Client: The target is a putative bacterial pterin-4-alpha-carbinolamine dehydratase: MTDLARQHCTSLPAGTPPLAIAQWQALQAQLDAAWQVVDGHHLRRAYRLPDFASGLALVNRIGALAEAEDHHPDLLLAWGRVEVTLWTHSVGGLSMNDFILAAHIDRLAP

The starting nanobody is: QVQLVESGGGLVQTGDSLRLSCAASGRTDSIHFLGWFRQAPGKERELVAAILILADIAYYADFAKGRFTISRDNAKNMLYLRMSSLKPEDTAVYYCAAALRLGKYNTVELYDYWGQGTQVTVSS

Computed backbone of the complex, before any changes:
């Protein structure tokens, strides 16, 4: 279990700045290689799945995690594809919570 | 309706291990969280550990990390809490609890069903 997966999402103080490039690069290295940082602003991972039902099952599992951590991704569900996008609105970019939730998502069984 | 029945409590000494069991029955297919809470005299009920069923991920209170292990046997509808390195401050009534709603794992109000509790007493 990664160090990130041992942590839990927390409420962030008002005015918390986005993570700096060096910070999120180090955190990204702890995640599955399929995660990408886009424009220094959000994490994204895409899943290829055999049908719509398996994608829906994955979305429901991610949704349950998001509710448990009180931190929520954008989820796209299409036939054979799920995309997960993580960033923190109150920060205007990436926070520790985005990486923590991504690490929990990496623990979901296929 | 979900019914929860705990067992396995008792009097033990500091440093001992103990395993609590919880039998779940009824509409168990609707459960999102199964967990253990505890309440010491004069204190509020607090999370010990919980399993998020859909994700099969366990959550632990800080005091439980490294000492307690939550697990379940889905075929038997059993939830377990293995407690090791027990301390007098672990003395409490331990409750099995189930949540049928999604939400924050450690929010007591999320849990809709509770067992009657089992006493654990740890002597010095």
């Amino acid at each position: 279990m990664t160090d990130l997966a041992r942590q839990h999402c927390t409420s962030l103080p008002a005015g918390t700045p986005p993570l700096a490039i060096a910070q999120w690069q180090a955190l990204q290295a702890q995640l599955d290689a399929a995660w990408q940082v886009v424009d220094g602003h959000h994490l994204r991972r895409a899943y290829r799945l055999p049908d719509f039902a398996s994608g829906l099952a994955l979305v429901n599992r991610i949704g349950a995690l998001a509710e448990a951590e009180d931190h929520h991704p954008d989820l796209l569900l299409a036939w054979g594809r799920v995309e997960v996008t993580l960033w923190t609105h109150s920060v205007g970019g990436l926070s520790m919570n985005d990486f923590i939730l991504a690490a929990h998502i990496d623990r979901l069984a296929p | 309706q979900v019914q929860l029945v705990e067992s396995g409590g008792g009097l033990v000494q500091t440093g001992d291990s103990l395993r609590l069991s919880c039998a779940a029955s009824g509409r168990t297919d609707s459960i999102h969280f199964l967990g253990w809470f505890r309440q010491a005299p004069g204190k509020e009920r607090e999370l010990v550990a919980a399993i998020l069923i859909l994700a099969d991920i366990a959550y632990y209170a800080d005091f439980a990390k490294g000492r307690f292990t939550i697990s379940r046997d889905n075929a038997k509808n059993m939830l377990y809490l293995r407690m090791s390195s027990l301390k007098p401050e672990d003395t409490a009534v331990y409750y099995c609890a189930a949540a049928l709603r999604l939400g924050k794992y450690n929010t007591v109000e999320l849990y809709d069903y509770w067992g009657q509790g089992t006493q654990v007493t740890v002597s010095s």

Consultant: All structures and changes in binding here are predictions, not measurements.

Client: The first design makes the replacement F33Y in CDR1, numbering sequentially along the chain. F33 rests against target A68. What happens?

Consultant: It ranks higher and becomes the incumbent. Y33 only grazes A68, and binder G103 loses its backbone hydrogen bond to that residue, so the contacts don't explain the gain.

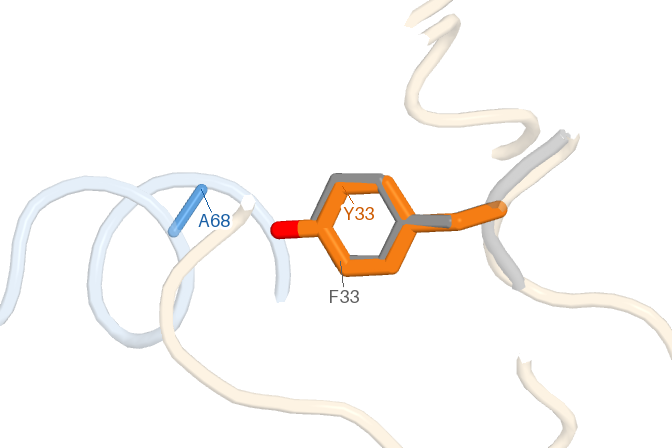
F33Y beside target A68, with the old side chain gray, the new one orange and target residues blue. Here and below, any dashes link polar atoms that lie close in one sampled model; the discussion ignores those that don't recur across predictions.

Client: With Y33 carried forward, what about L52T in CDR2? L52 packs against target A64 and L65.

Consultant: That ranks far lower, and no reliable pose emerges. Threonine is shorter and more polar, so it probably covers this nonpolar stretch of helix poorly.

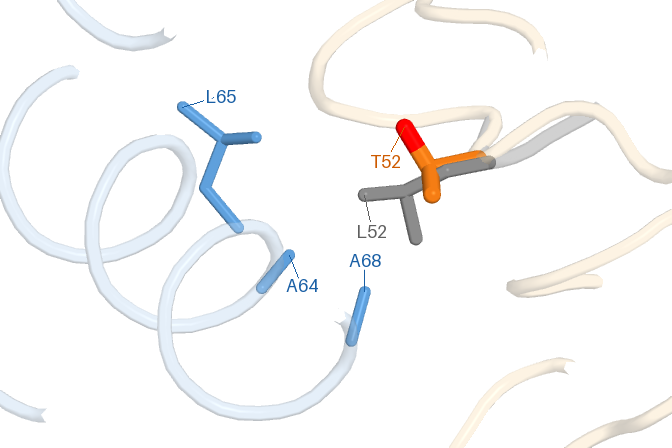
L52T with target A64, L65 and A68.

Client: In CDR3, G103 just brushes target E67 and A68. How does G103D fare?

Consultant: The predicted effect is negative. Aspartate makes the same marginal contact, and its charge may be unwelcome beside E67.

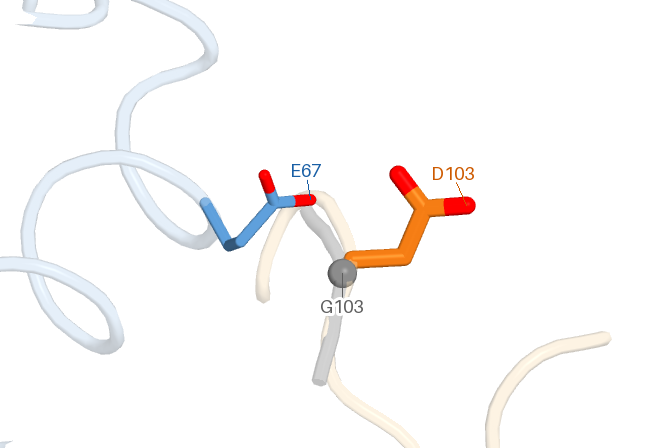
G103D near target E67.

Client: And G103R, putting the opposite charge at that lightly touching position?

Consultant: It is also disfavored by the calculation. Arginine hardly engages target E67 or A68. Since both charges lose, glycine's small size or backbone freedom may be what matters.

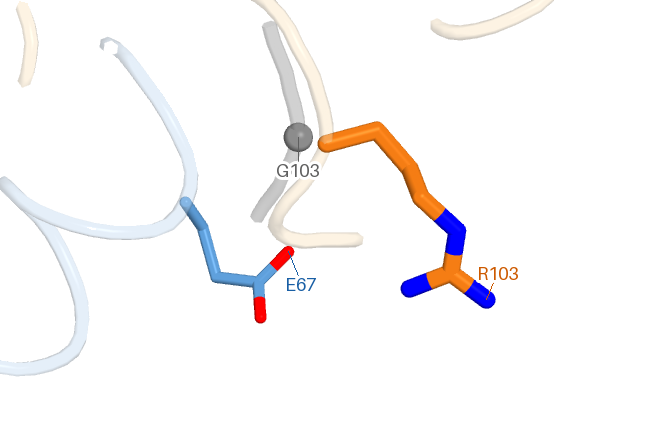
G103R near target E67.

Client: L54 in CDR2 sits against target A64. What does L54T do?

Consultant: It is predicted to be harmful. T54 only skims target R61 and A64, suggesting that it is too short to reproduce leucine's packing.

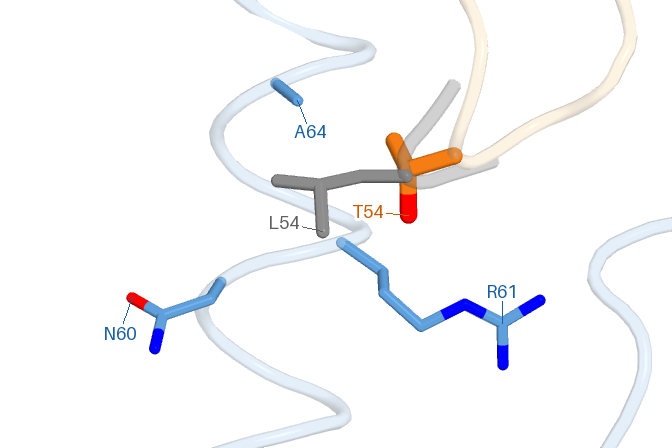
L54T with target N60, R61 and A64.

Client: What if L54F changes that same contact with target A64?

Consultant: This design ranks lower. F54 packs against target R61, A64 and L108, and contacts appear elsewhere, but binder L52 loses its packing on A64. The ring may shift the loop at its neighbor's expense.

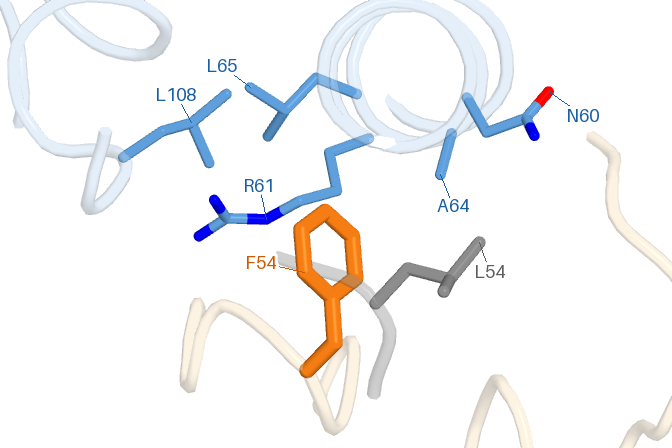
L54F among target N60, R61, A64, L65 and L108.

Client: Y59 in CDR2 lies against target H8 and A68 and hydrogen-bonds to E69. How about Y59Q?

Consultant: It is expected to be a weaker binder. Q59 keeps the H8 packing and the E69 bond but gives up A68. New contacts from binder K65 to the backbone of target R6, and from binder Y105 to H8, apparently don't compensate.

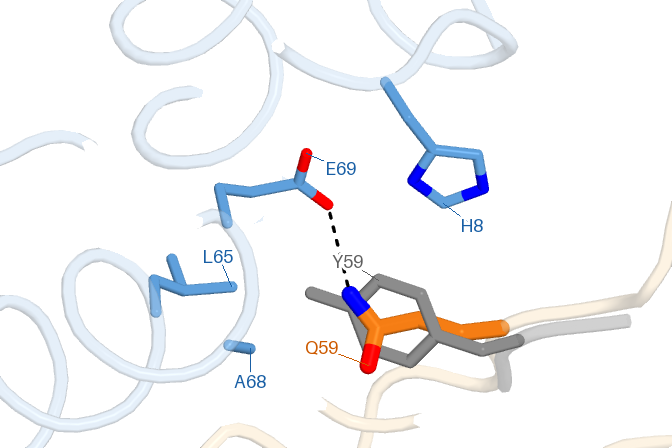
Y59Q with target H8, L65, A68 and E69.

Client: I57 in CDR2 scarcely reaches target L65, H104 and R107. What comes of I57Y?

Consultant: It ranks about level, so the incumbent stays. Y57 packs against these residues and hydrogen-bonds to H104, with further contacts forming elsewhere. The cost of partly burying its hydroxyl may offset the added packing.

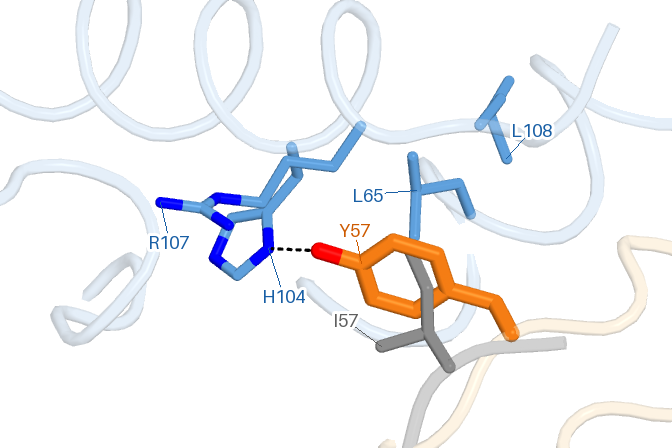
I57Y with target L65, H104, R107 and L108.

Client: Back at G103, on the fringe of target E67 and A68, what about G103W?

Consultant: The calculation disfavors it. Even tryptophan makes only glancing contact there, so it probably sacrifices glycine's flexibility for nothing in return.

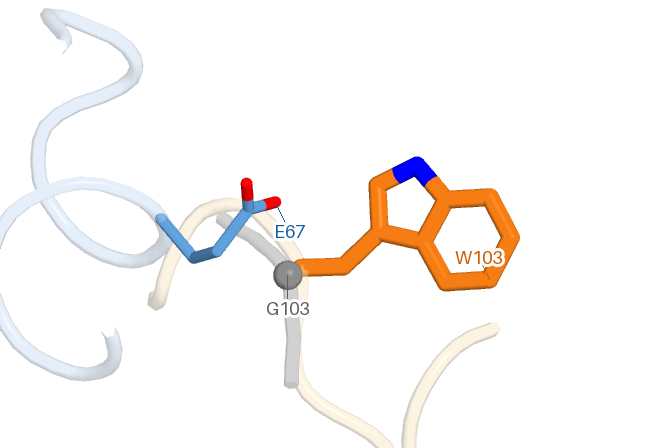
G103W near target E67.

Client: L54G removes the side chain that meets target A64. What is the result?

Consultant: The predicted effect is strongly negative, with no dependable pose to inspect. Losing the nonpolar contact while loosening the loop is a plausible cause.

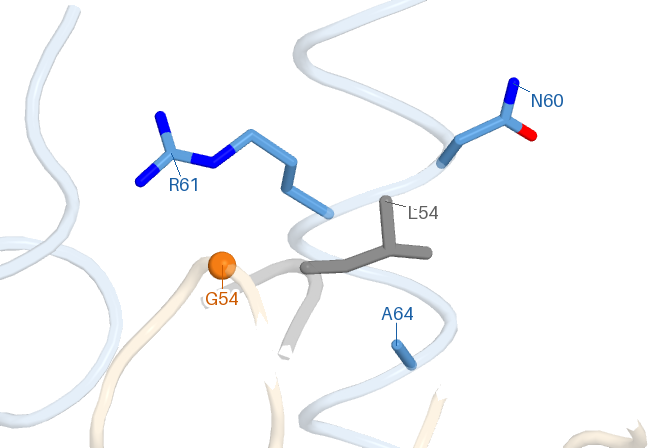
L54G with target N60, R61 and A64.

Client: And Y59D, replacing the tyrosine that contacts target H8, A68 and E69?

Consultant: It is predicted to be harmless but no improvement, so Y59 stays. D59 hydrogen-bonds to H8 and forms a salt bridge with target R107. The backbone of binder A58 also bonds to R107, and binder Y105 packs against H8. This polar network seems a fair trade for tyrosine's contacts.

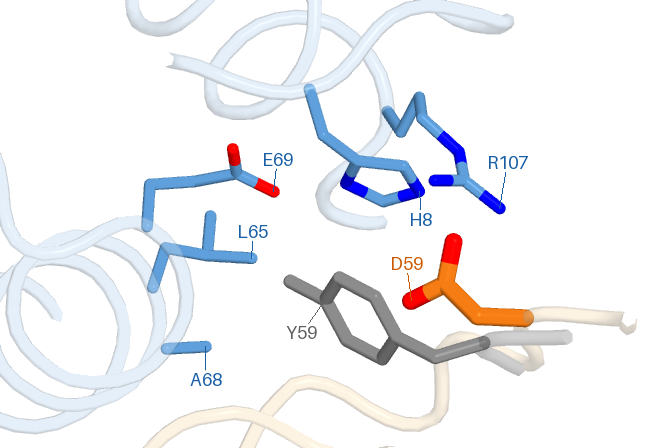
Y59D with target H8, L65, A68, E69 and R107.

Client: L102 in CDR3 leans on target A64 and E67. How does L102I compare?

Consultant: It ranks lower. I102 keeps both partners, and binder L54 and Y59 even add contacts, so the loss has no clear explanation. Branching nearer the backbone might suit the loop less well.

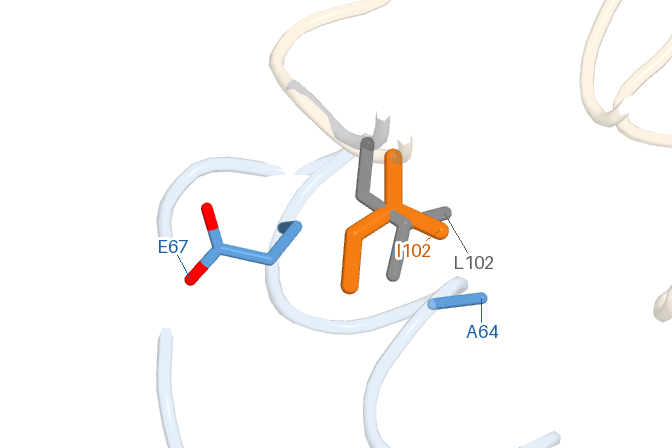
L102I against target A64 and E67.

Client: A55 in CDR2 touches target L65. What does A55G bring?

Consultant: A weaker binder is expected. G55 has no stable contact, and binder L52 and L54 both come off target A64, although L54 picks up target R61 and L108, and binder Y33 meets target A68. The alanine methyl may help seat the loop.

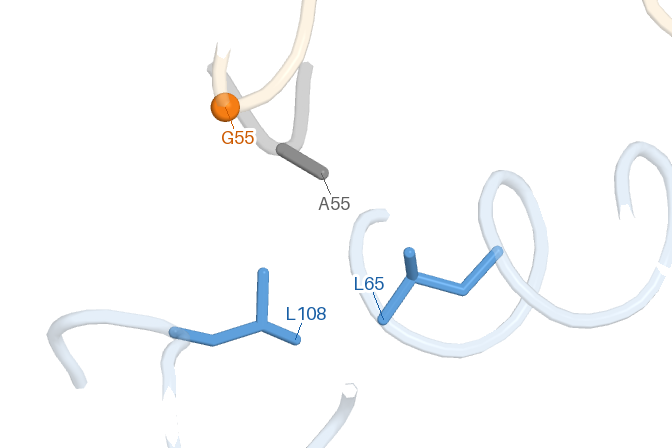
A55G with target L65 and L108.

Client: What about I57F, where isoleucine only grazes target L65, H104 and R107?

Consultant: The calculation favors it, making it the incumbent. F57 packs against those residues and target L108. An aromatic ring seems to fill space that isoleucine leaves open, and the comparison with tyrosine suggests it does better without a hydroxyl.

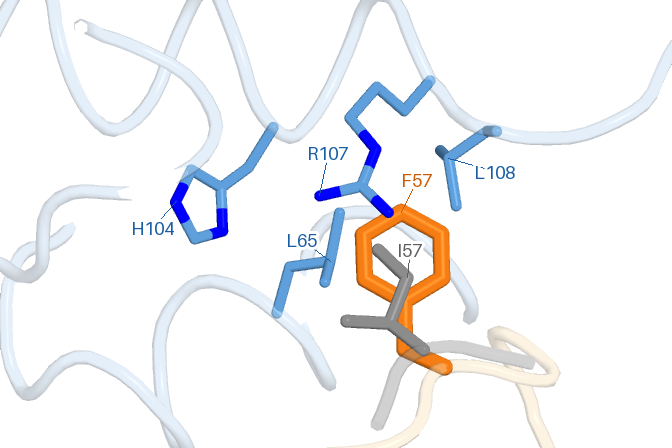
I57F with target L65, H104, R107 and L108.

Client: With Y33 and F57 in place, G103 still just brushes target E67 and A68. How does G103W do here?

Consultant: It ranks far below the incumbent. W103 again finds almost nothing to touch, which reinforces the idea that this part of CDR3 needs glycine.

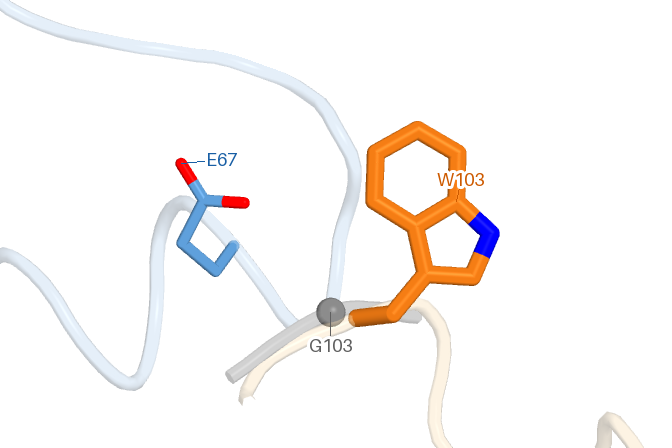
G103W in the F57 background, near target E67.

Client: And A55F, enlarging the side chain that rests on target L65?

Consultant: That is predicted to be very harmful, and the binder cannot be placed with confidence. The ring probably overcrowds the site. With glycine also losing, the space looks about alanine-sized.

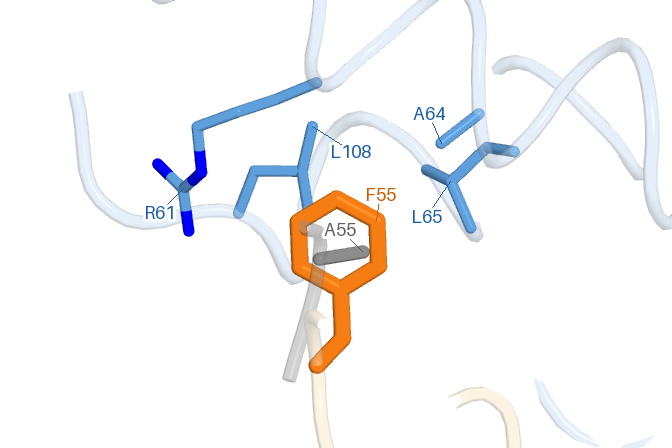
A55F with target R61, A64, L65 and L108.

Client: Y105 in CDR3 packs against target H8 in the incumbent. What follows from Y105R?

Consultant: The predicted effect is positive, and this becomes the incumbent. R105 hydrogen-bonds to H8, packs against it and target A68, makes a backbone-to-backbone bond with A68, and forms a salt bridge with target E69. Binder K104 also settles against target D70. Arginine's reach and positive charge likely suit this acidic end of the helix.

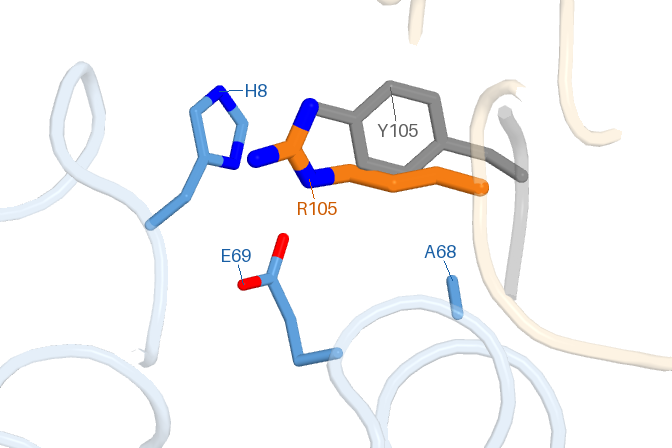
Y105R with target H8, A68 and E69.

Client: From there, what does R105N do, given arginine's contacts with target H8, A68 and E69?

Consultant: It ranks lower. N105 holds no lasting contact, and binder K104 loses its backbone bond to target E67. Polarity alone seems insufficient without arginine's length or charge.

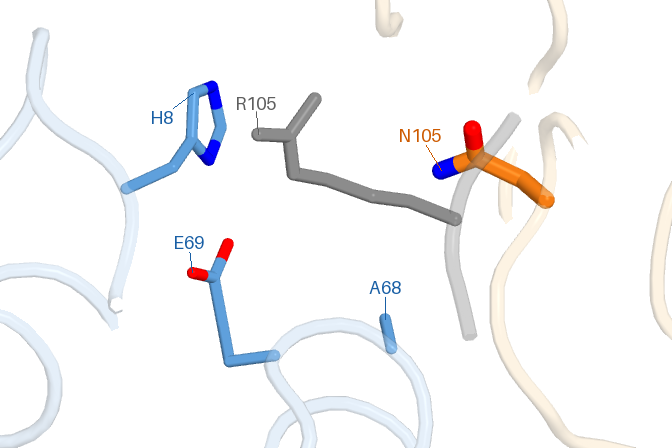
R105N with target H8, A68 and E69.

Client: Y59 now lies against target H8 and A68. What about Y59R?

Consultant: It is strongly disfavored. R59 retains only H8. Binder F57 trades target R107 for H8, binder K104 loses its backbone bond to target E67, and binder R105 loses its hydrogen bond to H8. Another arginine so near R105 may disturb both loops through crowding or repulsion.

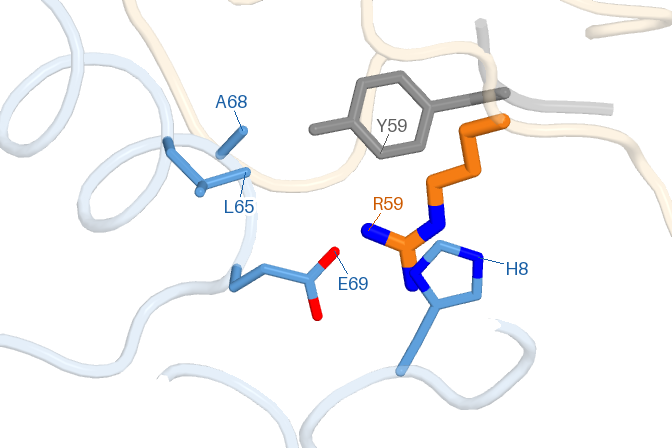
Y59R with target H8, L65, A68 and E69.

Client: Which design is best overall?

Consultant: The one carrying F33Y, I57F and Y105R, which ranks far higher than the start and has a confidently predicted interface: QVQLVESGGGLVQTGDSLRLSCAASGRTDSIHYLGWFRQAPGKERELVAAILILADFAYYADFAKGRFTISRDNAKNMLYLRMSSLKPEDTAVYYCAAALRLGKRNTVELYDYWGQGTQVTVSS

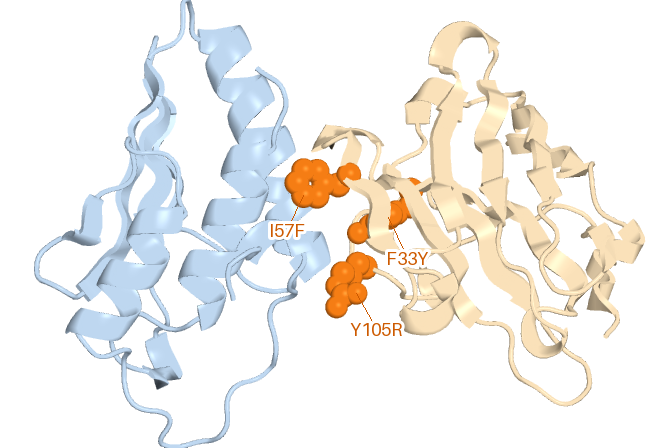
The whole complex, with the target pale blue, the binder pale orange and the side chains changed by F33Y, I57F and Y105R as orange spheres.

Client: So what does this target want from a binder?

Consultant: The predictions favor closely fitted nonpolar side chains over target A64 and L65, supplied by binder L52, L54, A55 and L102. Beside them, they favor phenylalanine at binder position 57, against target L65, H104 and R107. Toward the acidic end of the helix, they favor arginine at binder position 105, joining target H8, A68 and E69, while binder K104 bonds to the backbone of target E67. Tyrosine is preferred to phenylalanine at binder position 33, for no evident reason, and position 59 takes tyrosine or aspartate, though aspartate is untested alongside F57 and R105.

On the binder, the predictions argue against shortening the leucines at 52 and 54, putting a ring at 54 or 55, removing the methyl at 55, or moving the branch at 102. They also disfavor glutamine or arginine at 59, asparagine at 105, and charged or bulky residues in place of G103. Extra contacts alone are no guarantee, since a side chain seems to help most when it fits without unseating its neighbors.